The target is Lj965 prophage protein, or possibly a single domain of it. The site a nanobody occupies here spans helices, strands and a loop, where lysine and arginine side chains lie among patches of nonpolar surface.

Target sequence: MTTIIGFEEYFSKIERKNCMRLIPVKQATTLLKRICNDKSKYREIKLLTAKKGRSITVKNNGIELTLIENGYLHFSKNYSLKEISTCRHAVQAAFRKEFPRSNRAYLMTVLE

Starting nanobody: EVQLVESGGGLVQAGGSLRLSCVASGIMFDSSPNAWYRQPPGNERDWVATIEDDETDYADSVKGRFTVSRDNAKNTLYLQMNSLEPEDTATYYCWDDAHQIWGQGTLVTVSS

The structures and outcomes are computed rather than measured, so read every effect on binding as a prediction. Residues are numbered sequentially along each chain, not by an antibody scheme. Every substitution is made in the binder, on the best design so far, called the template.

Q: What does Ser31Asp do in CDR1?

A: It gives a predicted gain and becomes the template. The serine only grazes target Lys41, whereas the aspartate packs against it. A negative charge near this loop lysine plausibly helps, although no salt bridge appears.

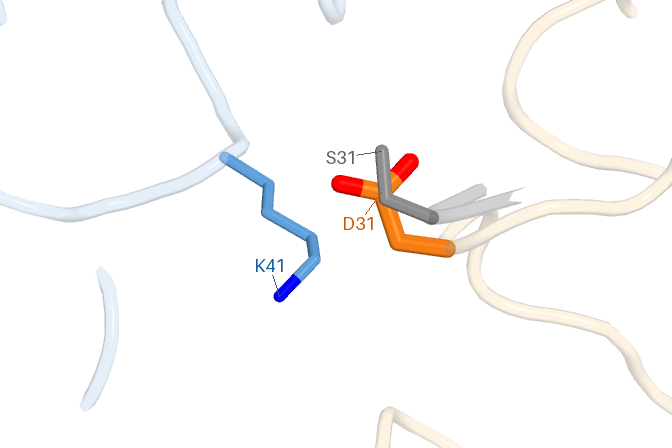
Ser31Asp beside target Lys41, with the old side chain in gray, the new one in orange and the target in blue. Each close-up shows one of several predicted models, with close polar atoms joined by dashes; the description keeps to bonds found in a majority of the models.

Q: What happens when Asp97Glu lengthens an acidic side chain in CDR3?

A: The predicted effect is strongly negative, so the template stands. Binder Asp97 forms a salt bridge with target Arg21, hydrogen bonds to Tyr42 and Thr109, and rests against Leu111. With glutamate, the nanobody cannot be placed reliably. The charge is unchanged, which suggests that reach and geometry matter here.

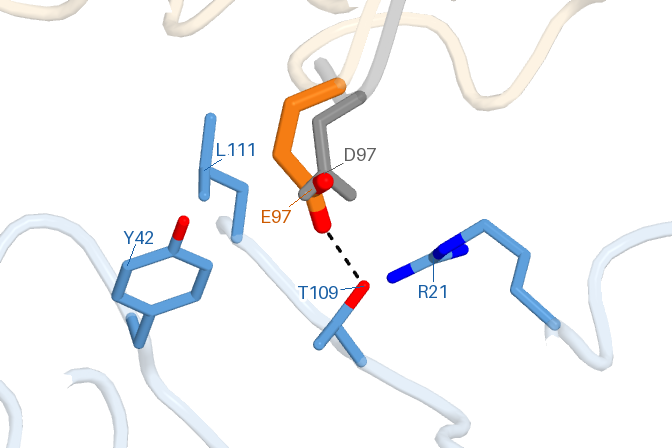
Asp97Glu among target Arg21, Tyr42, Thr109 and Leu111.

Q: How do Asn34Thr in CDR1 and His99Arg in CDR3 fare together?

A: The pair brings a predicted gain, and both join Asp31 in the template. Neither position keeps a steady hold on the target before or after, so the contacts do not explain the result, and neither substitution can be credited alone.

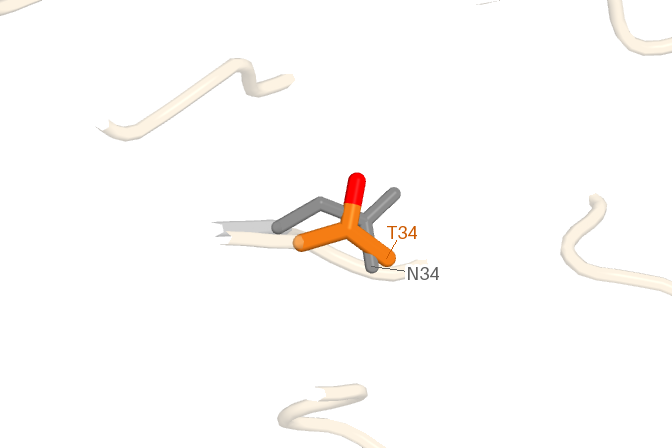
Asn34Thr, with no target residue near enough to draw.

Q: What comes of Glu52Leu in CDR2?

A: A large predicted loss follows, and the variant is dropped. Binder Glu52 lies against target Lys41, while the leucine variant has no dependable binding pose. Leucine could in principle pack along a lysine's carbon chain, so the missing negative charge is a likely cause.

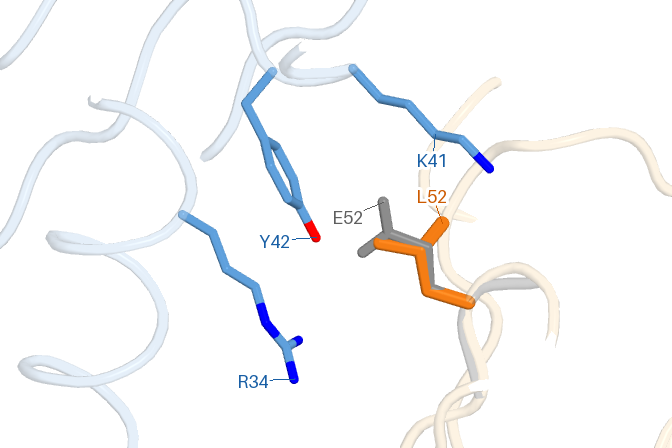
Glu52Leu laid onto the template's pose, with target Arg34, Lys41 and Tyr42.

Q: How does CDR1 respond to Pro33Asp?

A: The predicted loss is large, and proline stays. Its ring packs against target Leu111, but with aspartate the binding arrangement is uncertain. A carboxylate is a poor partner for leucine, and removing proline may also loosen the loop.

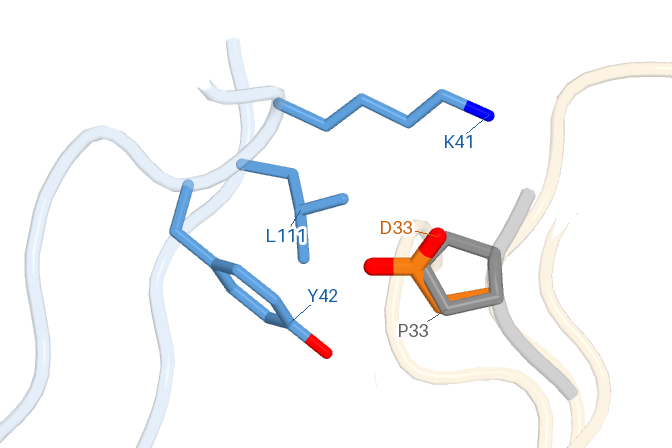
Pro33Asp overlaid on the template's pose, near target Lys41, Tyr42 and Leu111.

Q: What if Asp31Gln is combined with Asp97Glu?

A: The predicted effect is strongly negative, and neither is kept. Binder Gln31 retains the backbone hydrogen bond that Asp31 now makes to target Lys41. Glu97 keeps its contacts with target Arg21, Thr109 and Leu111, but packs against Tyr42 instead of hydrogen bonding to it. Binder Glu52 also loses touch with the lysine. Given its earlier showing alone, Asp97Glu could be enough to explain the loss.

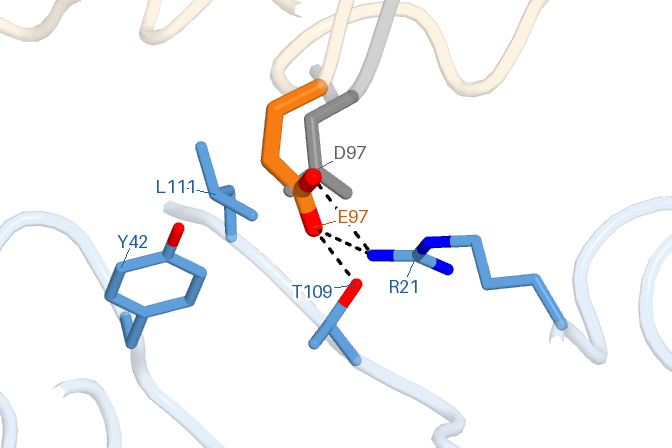
The Asp97Glu substitution of this pair, with target Arg21, Tyr42, Thr109 and Leu111.

Q: What happens when Glu52Asp shortens an acidic side chain in CDR2?

A: The result is a large predicted gain, and Asp52 enters the template. Glutamate only packs against target Lys41, while aspartate keeps that packing and adds a salt bridge. Being shorter by a methylene group apparently puts the carboxylate where it can meet the lysine's amino group.

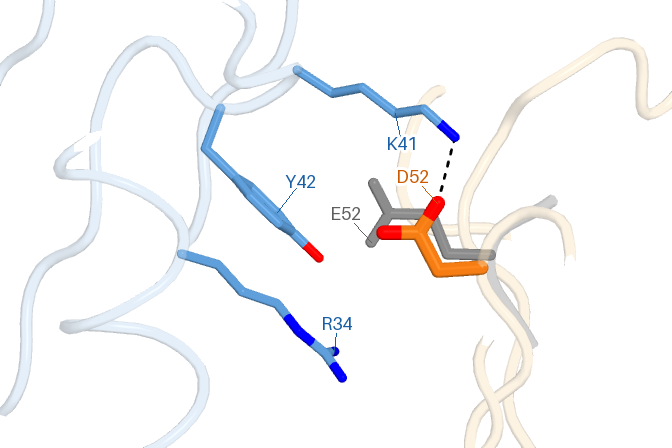
Glu52Asp with target Arg34, Lys41 and Tyr42.

Q: Where do Asp57Gln and Asp97Phe lead?

A: They lead to a large predicted loss, leaving the template unchanged. Binder Asp57 packs against target Gln27 and pairs with Arg34, while binder Asp97 pairs with target Arg21. The variant removes both charges and yields no trustworthy pose. Either missing salt bridge could matter, as could a bulky ring among polar partners.

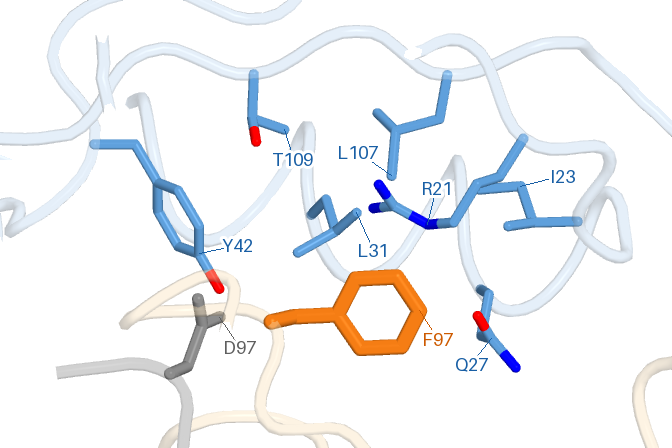
Asp97Phe amid target residues including Arg21, Ile23, Tyr42 and Thr109.

Q: How does Asp52Met compare with the template?

A: Its predicted effect is strongly negative, so aspartate remains. Methionine cannot reproduce the salt bridge to target Lys41, and the variant's position on the target is unresolved. Together with the leucine result, this suggests that nonpolar packing cannot stand in for an acid here.

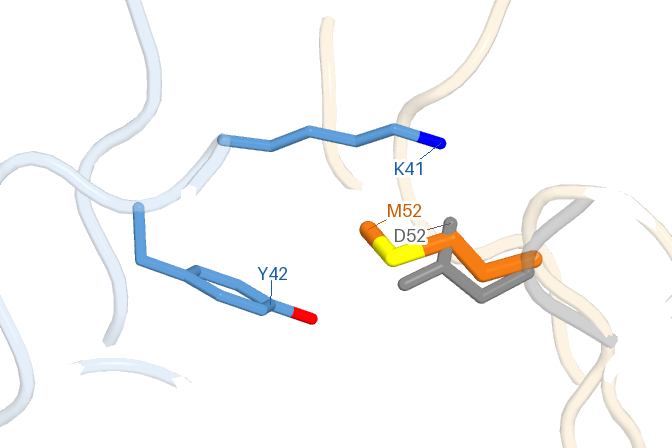
Asp52Met superimposed on the template's pose, beside target Lys41 and Tyr42.

Q: What does the smaller side chain of Asp97Ser do?

A: It causes a large predicted loss and is set aside. No reliable pose emerges. Serine can hydrogen bond, but it has no charge to offer target Arg21 and probably cannot span Tyr42 and Thr109 as a carboxylate does.

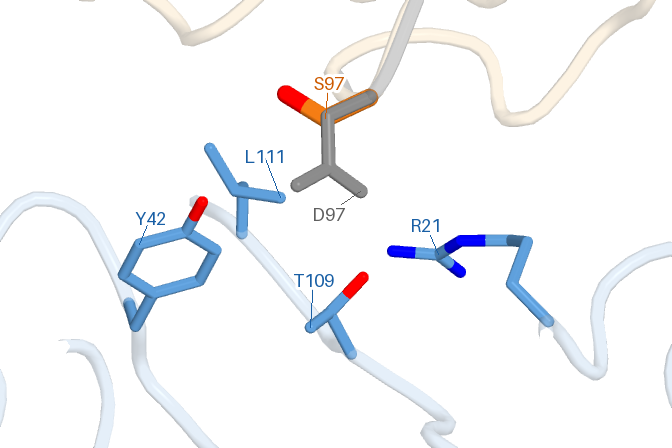
Asp97Ser laid onto the template's pose, with target Arg21, Tyr42, Thr109 and Leu111.

Q: What about Asp53Trp together with Ala98Gln?

A: This variant shows a large predicted loss and is not carried forward. In the template, binder Asp53 forms a salt bridge with target Lys41, and binder Ala98 just brushes target Leu111. The new contacts are unknown because the pose is uncertain. Lost charge or added bulk may be responsible.

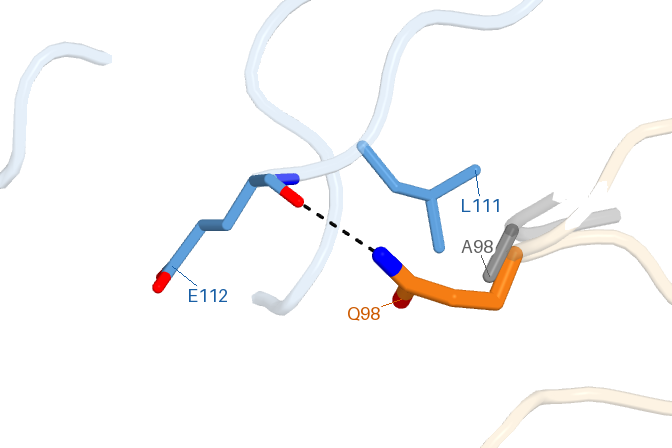
Ala98Gln next to target Leu111 and Glu112.

Q: What does Ala98Phe do on its own?

A: The predicted effect is negative, and alanine stays. Phenylalanine packs against target Leu111, which alanine hardly reaches, so more contact does not guarantee a better design. The ring may carry a cost in CDR3 shape that the contacts do not reveal.

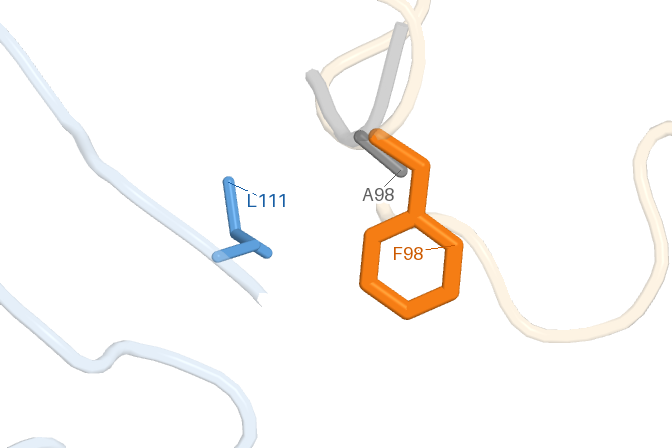
Ala98Phe beside target Leu111.

Q: And Ala98Tyr?

A: Here the predicted loss is large, and the template again keeps alanine. Tyrosine also turns a glancing contact with target Leu111 into packing. Its hydroxyl may be awkward to accommodate on top of the ring's bulk, though the contacts leave the cause open.

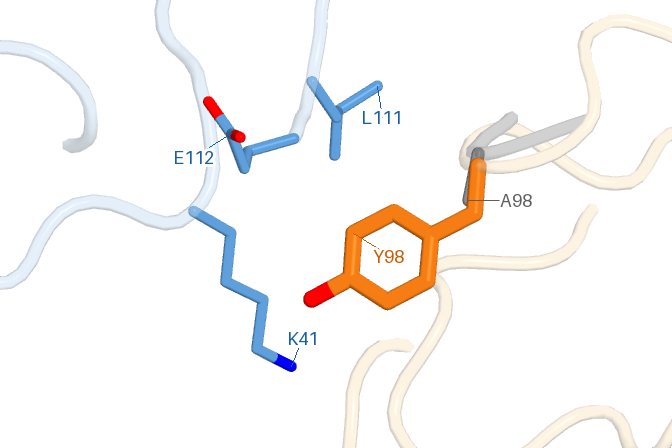
Ala98Tyr with target Lys41, Leu111 and Glu112.

Q: What follows from Trp95Glu in CDR3?

A: A strongly negative predicted effect rules it out. Binder Trp95 lies against target Cys19 and Arg21, and the glutamate variant finds no convincing pose. An acid near arginine might look attractive, but this position seems to depend on tryptophan's broad, flat surface.

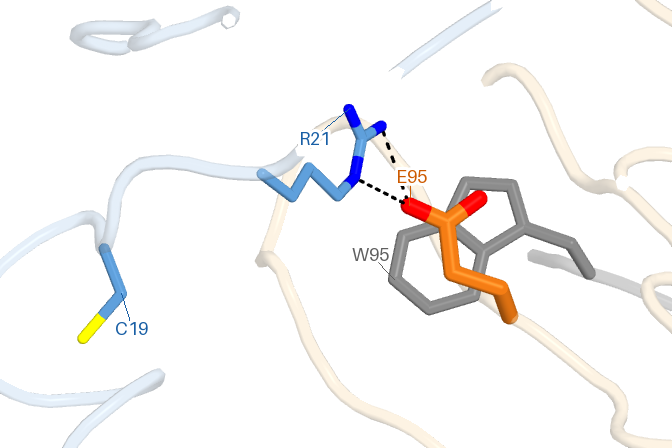
Trp95Glu near target Cys19 and Arg21.

Q: How do the adjacent substitutions Asp97Glu and Ala98Leu behave?

A: Together they give a large predicted loss, and both are discarded. Binder Glu97 again trades the hydrogen bond to target Tyr42 for packing while keeping its other partners, and Leu98, like alanine, only skims target Leu111. Binder Tyr37 gains a hydrogen bond to target Arg21, but binder Asp31 stops packing against target Lys41. The recurring change at Tyr42 hints that this hydrogen bond matters.

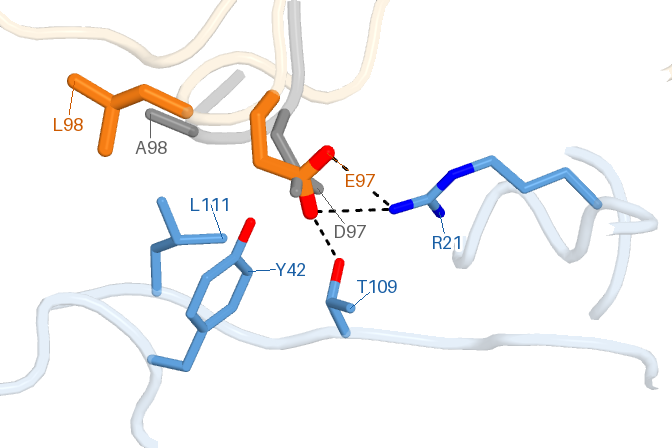
Asp97Glu and Ala98Leu with target Arg21, Tyr42, Thr109 and Leu111.

Q: What is the effect of Asp97Thr?

A: It produces a large predicted loss, so the template holds. The complex cannot be modeled with confidence. Threonine is close to aspartate in size, but a neutral hydroxyl is probably no replacement for the carboxylate that links target Arg21, Tyr42 and Thr109.

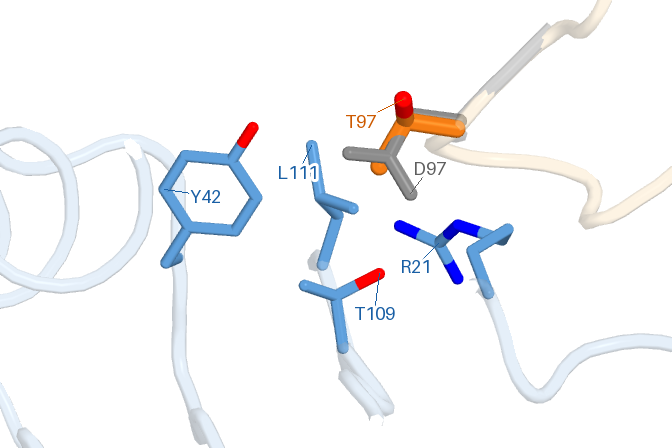
Asp97Thr overlaid on the template's pose, among target Arg21, Tyr42, Thr109 and Leu111.

Q: What happens with Asp53Leu plus Gln100Asn?

A: The predicted effect is strongly negative, and neither is adopted. Binder Asp53 pairs with target Lys41, while Gln100 packs against target Cys19 and hydrogen bonds to Thr109. Leucine removes a charge and asparagine shortens the amide's reach. Either could hurt, and the variant offers no dependable pose to inspect.

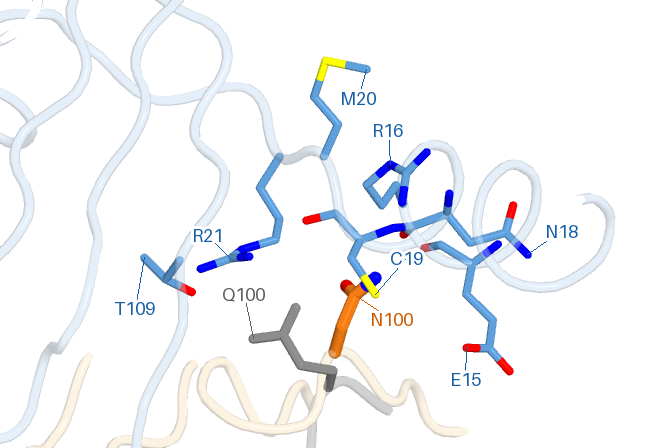
Gln100Asn laid onto the template's pose, near target residues including Asn18, Cys19, Arg21 and Thr109.

Q: How does Asp57Val fare alongside Ala98Pro?

A: The combination brings a large predicted loss, and the template is retained. Valine cannot form aspartate's salt bridge to target Arg34, and proline may distort CDR3 where alanine lightly meets target Leu111. The binding geometry is uncertain, and the two effects cannot be separated.

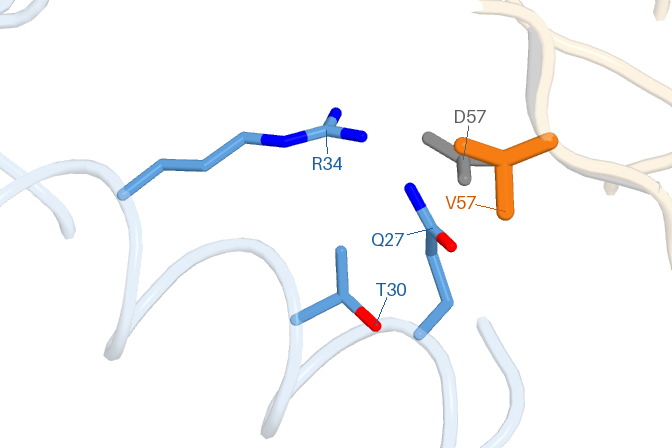
Asp57Val with target Gln27, Thr30 and Arg34.

The best design overall carries Ser31Asp, Asn34Thr, Glu52Asp and His99Arg. It shows a large predicted gain over the starting nanobody, and its interface is modeled with confidence.

Final nanobody: EVQLVESGGGLVQAGGSLRLSCVASGIMFDDSPTAWYRQPPGNERDWVATIDDDETDYADSVKGRFTVSRDNAKNTLYLQMNSLEPEDTATYYCWDDARQIWGQGTLVTVSS

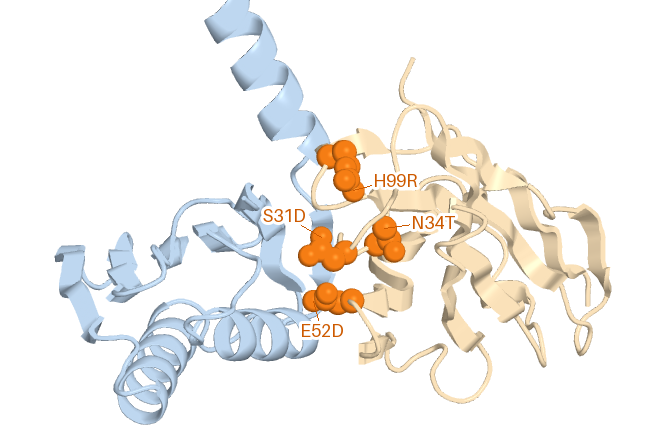
The whole final complex, with the target in pale blue, the binder in pale orange and the side chains that differ from the start as orange spheres.

For this target, the predictions favor well-placed acids facing its basic residues. Binder Asp52 and Asp53 form salt bridges with target Lys41, with binder Asp31 packed alongside. Glu55 and Asp57 meet target Arg34, while framework Asp46 and Asp60 pair with target Arg104 and Lys26, respectively. Length appears to count as well as charge: aspartate is preferred to glutamate at binder position 52 and also at 97, where it ties together target Arg21, Tyr42 and Thr109.

The modeled interface also relies on packing, with binder Pro33 against target Leu111 and Lys41, and binder Trp95 against target Cys19 and Arg21. Framework Tyr37 and Trp102 lean on that same arginine, Trp47 covers target Ile23, Pro24 and Gln27, and binder Gln100 hydrogen bonds to target Thr109. The framework residues and Glu55 are supported by contacts alone, and binder positions 53, 57 and 100 change only in paired substitutions, so their individual importance is less certain. Binder Thr34 and Arg99 are favored as a pair, for reasons the contacts do not show.

In the binder, the predictions argue against nonpolar residues at 52, departures from aspartate at 97, aromatic rings in place of Ala98, and acids at the expense of Pro33 or Trp95. They favor negative charge where it can reach a basic partner and leave the existing packing intact.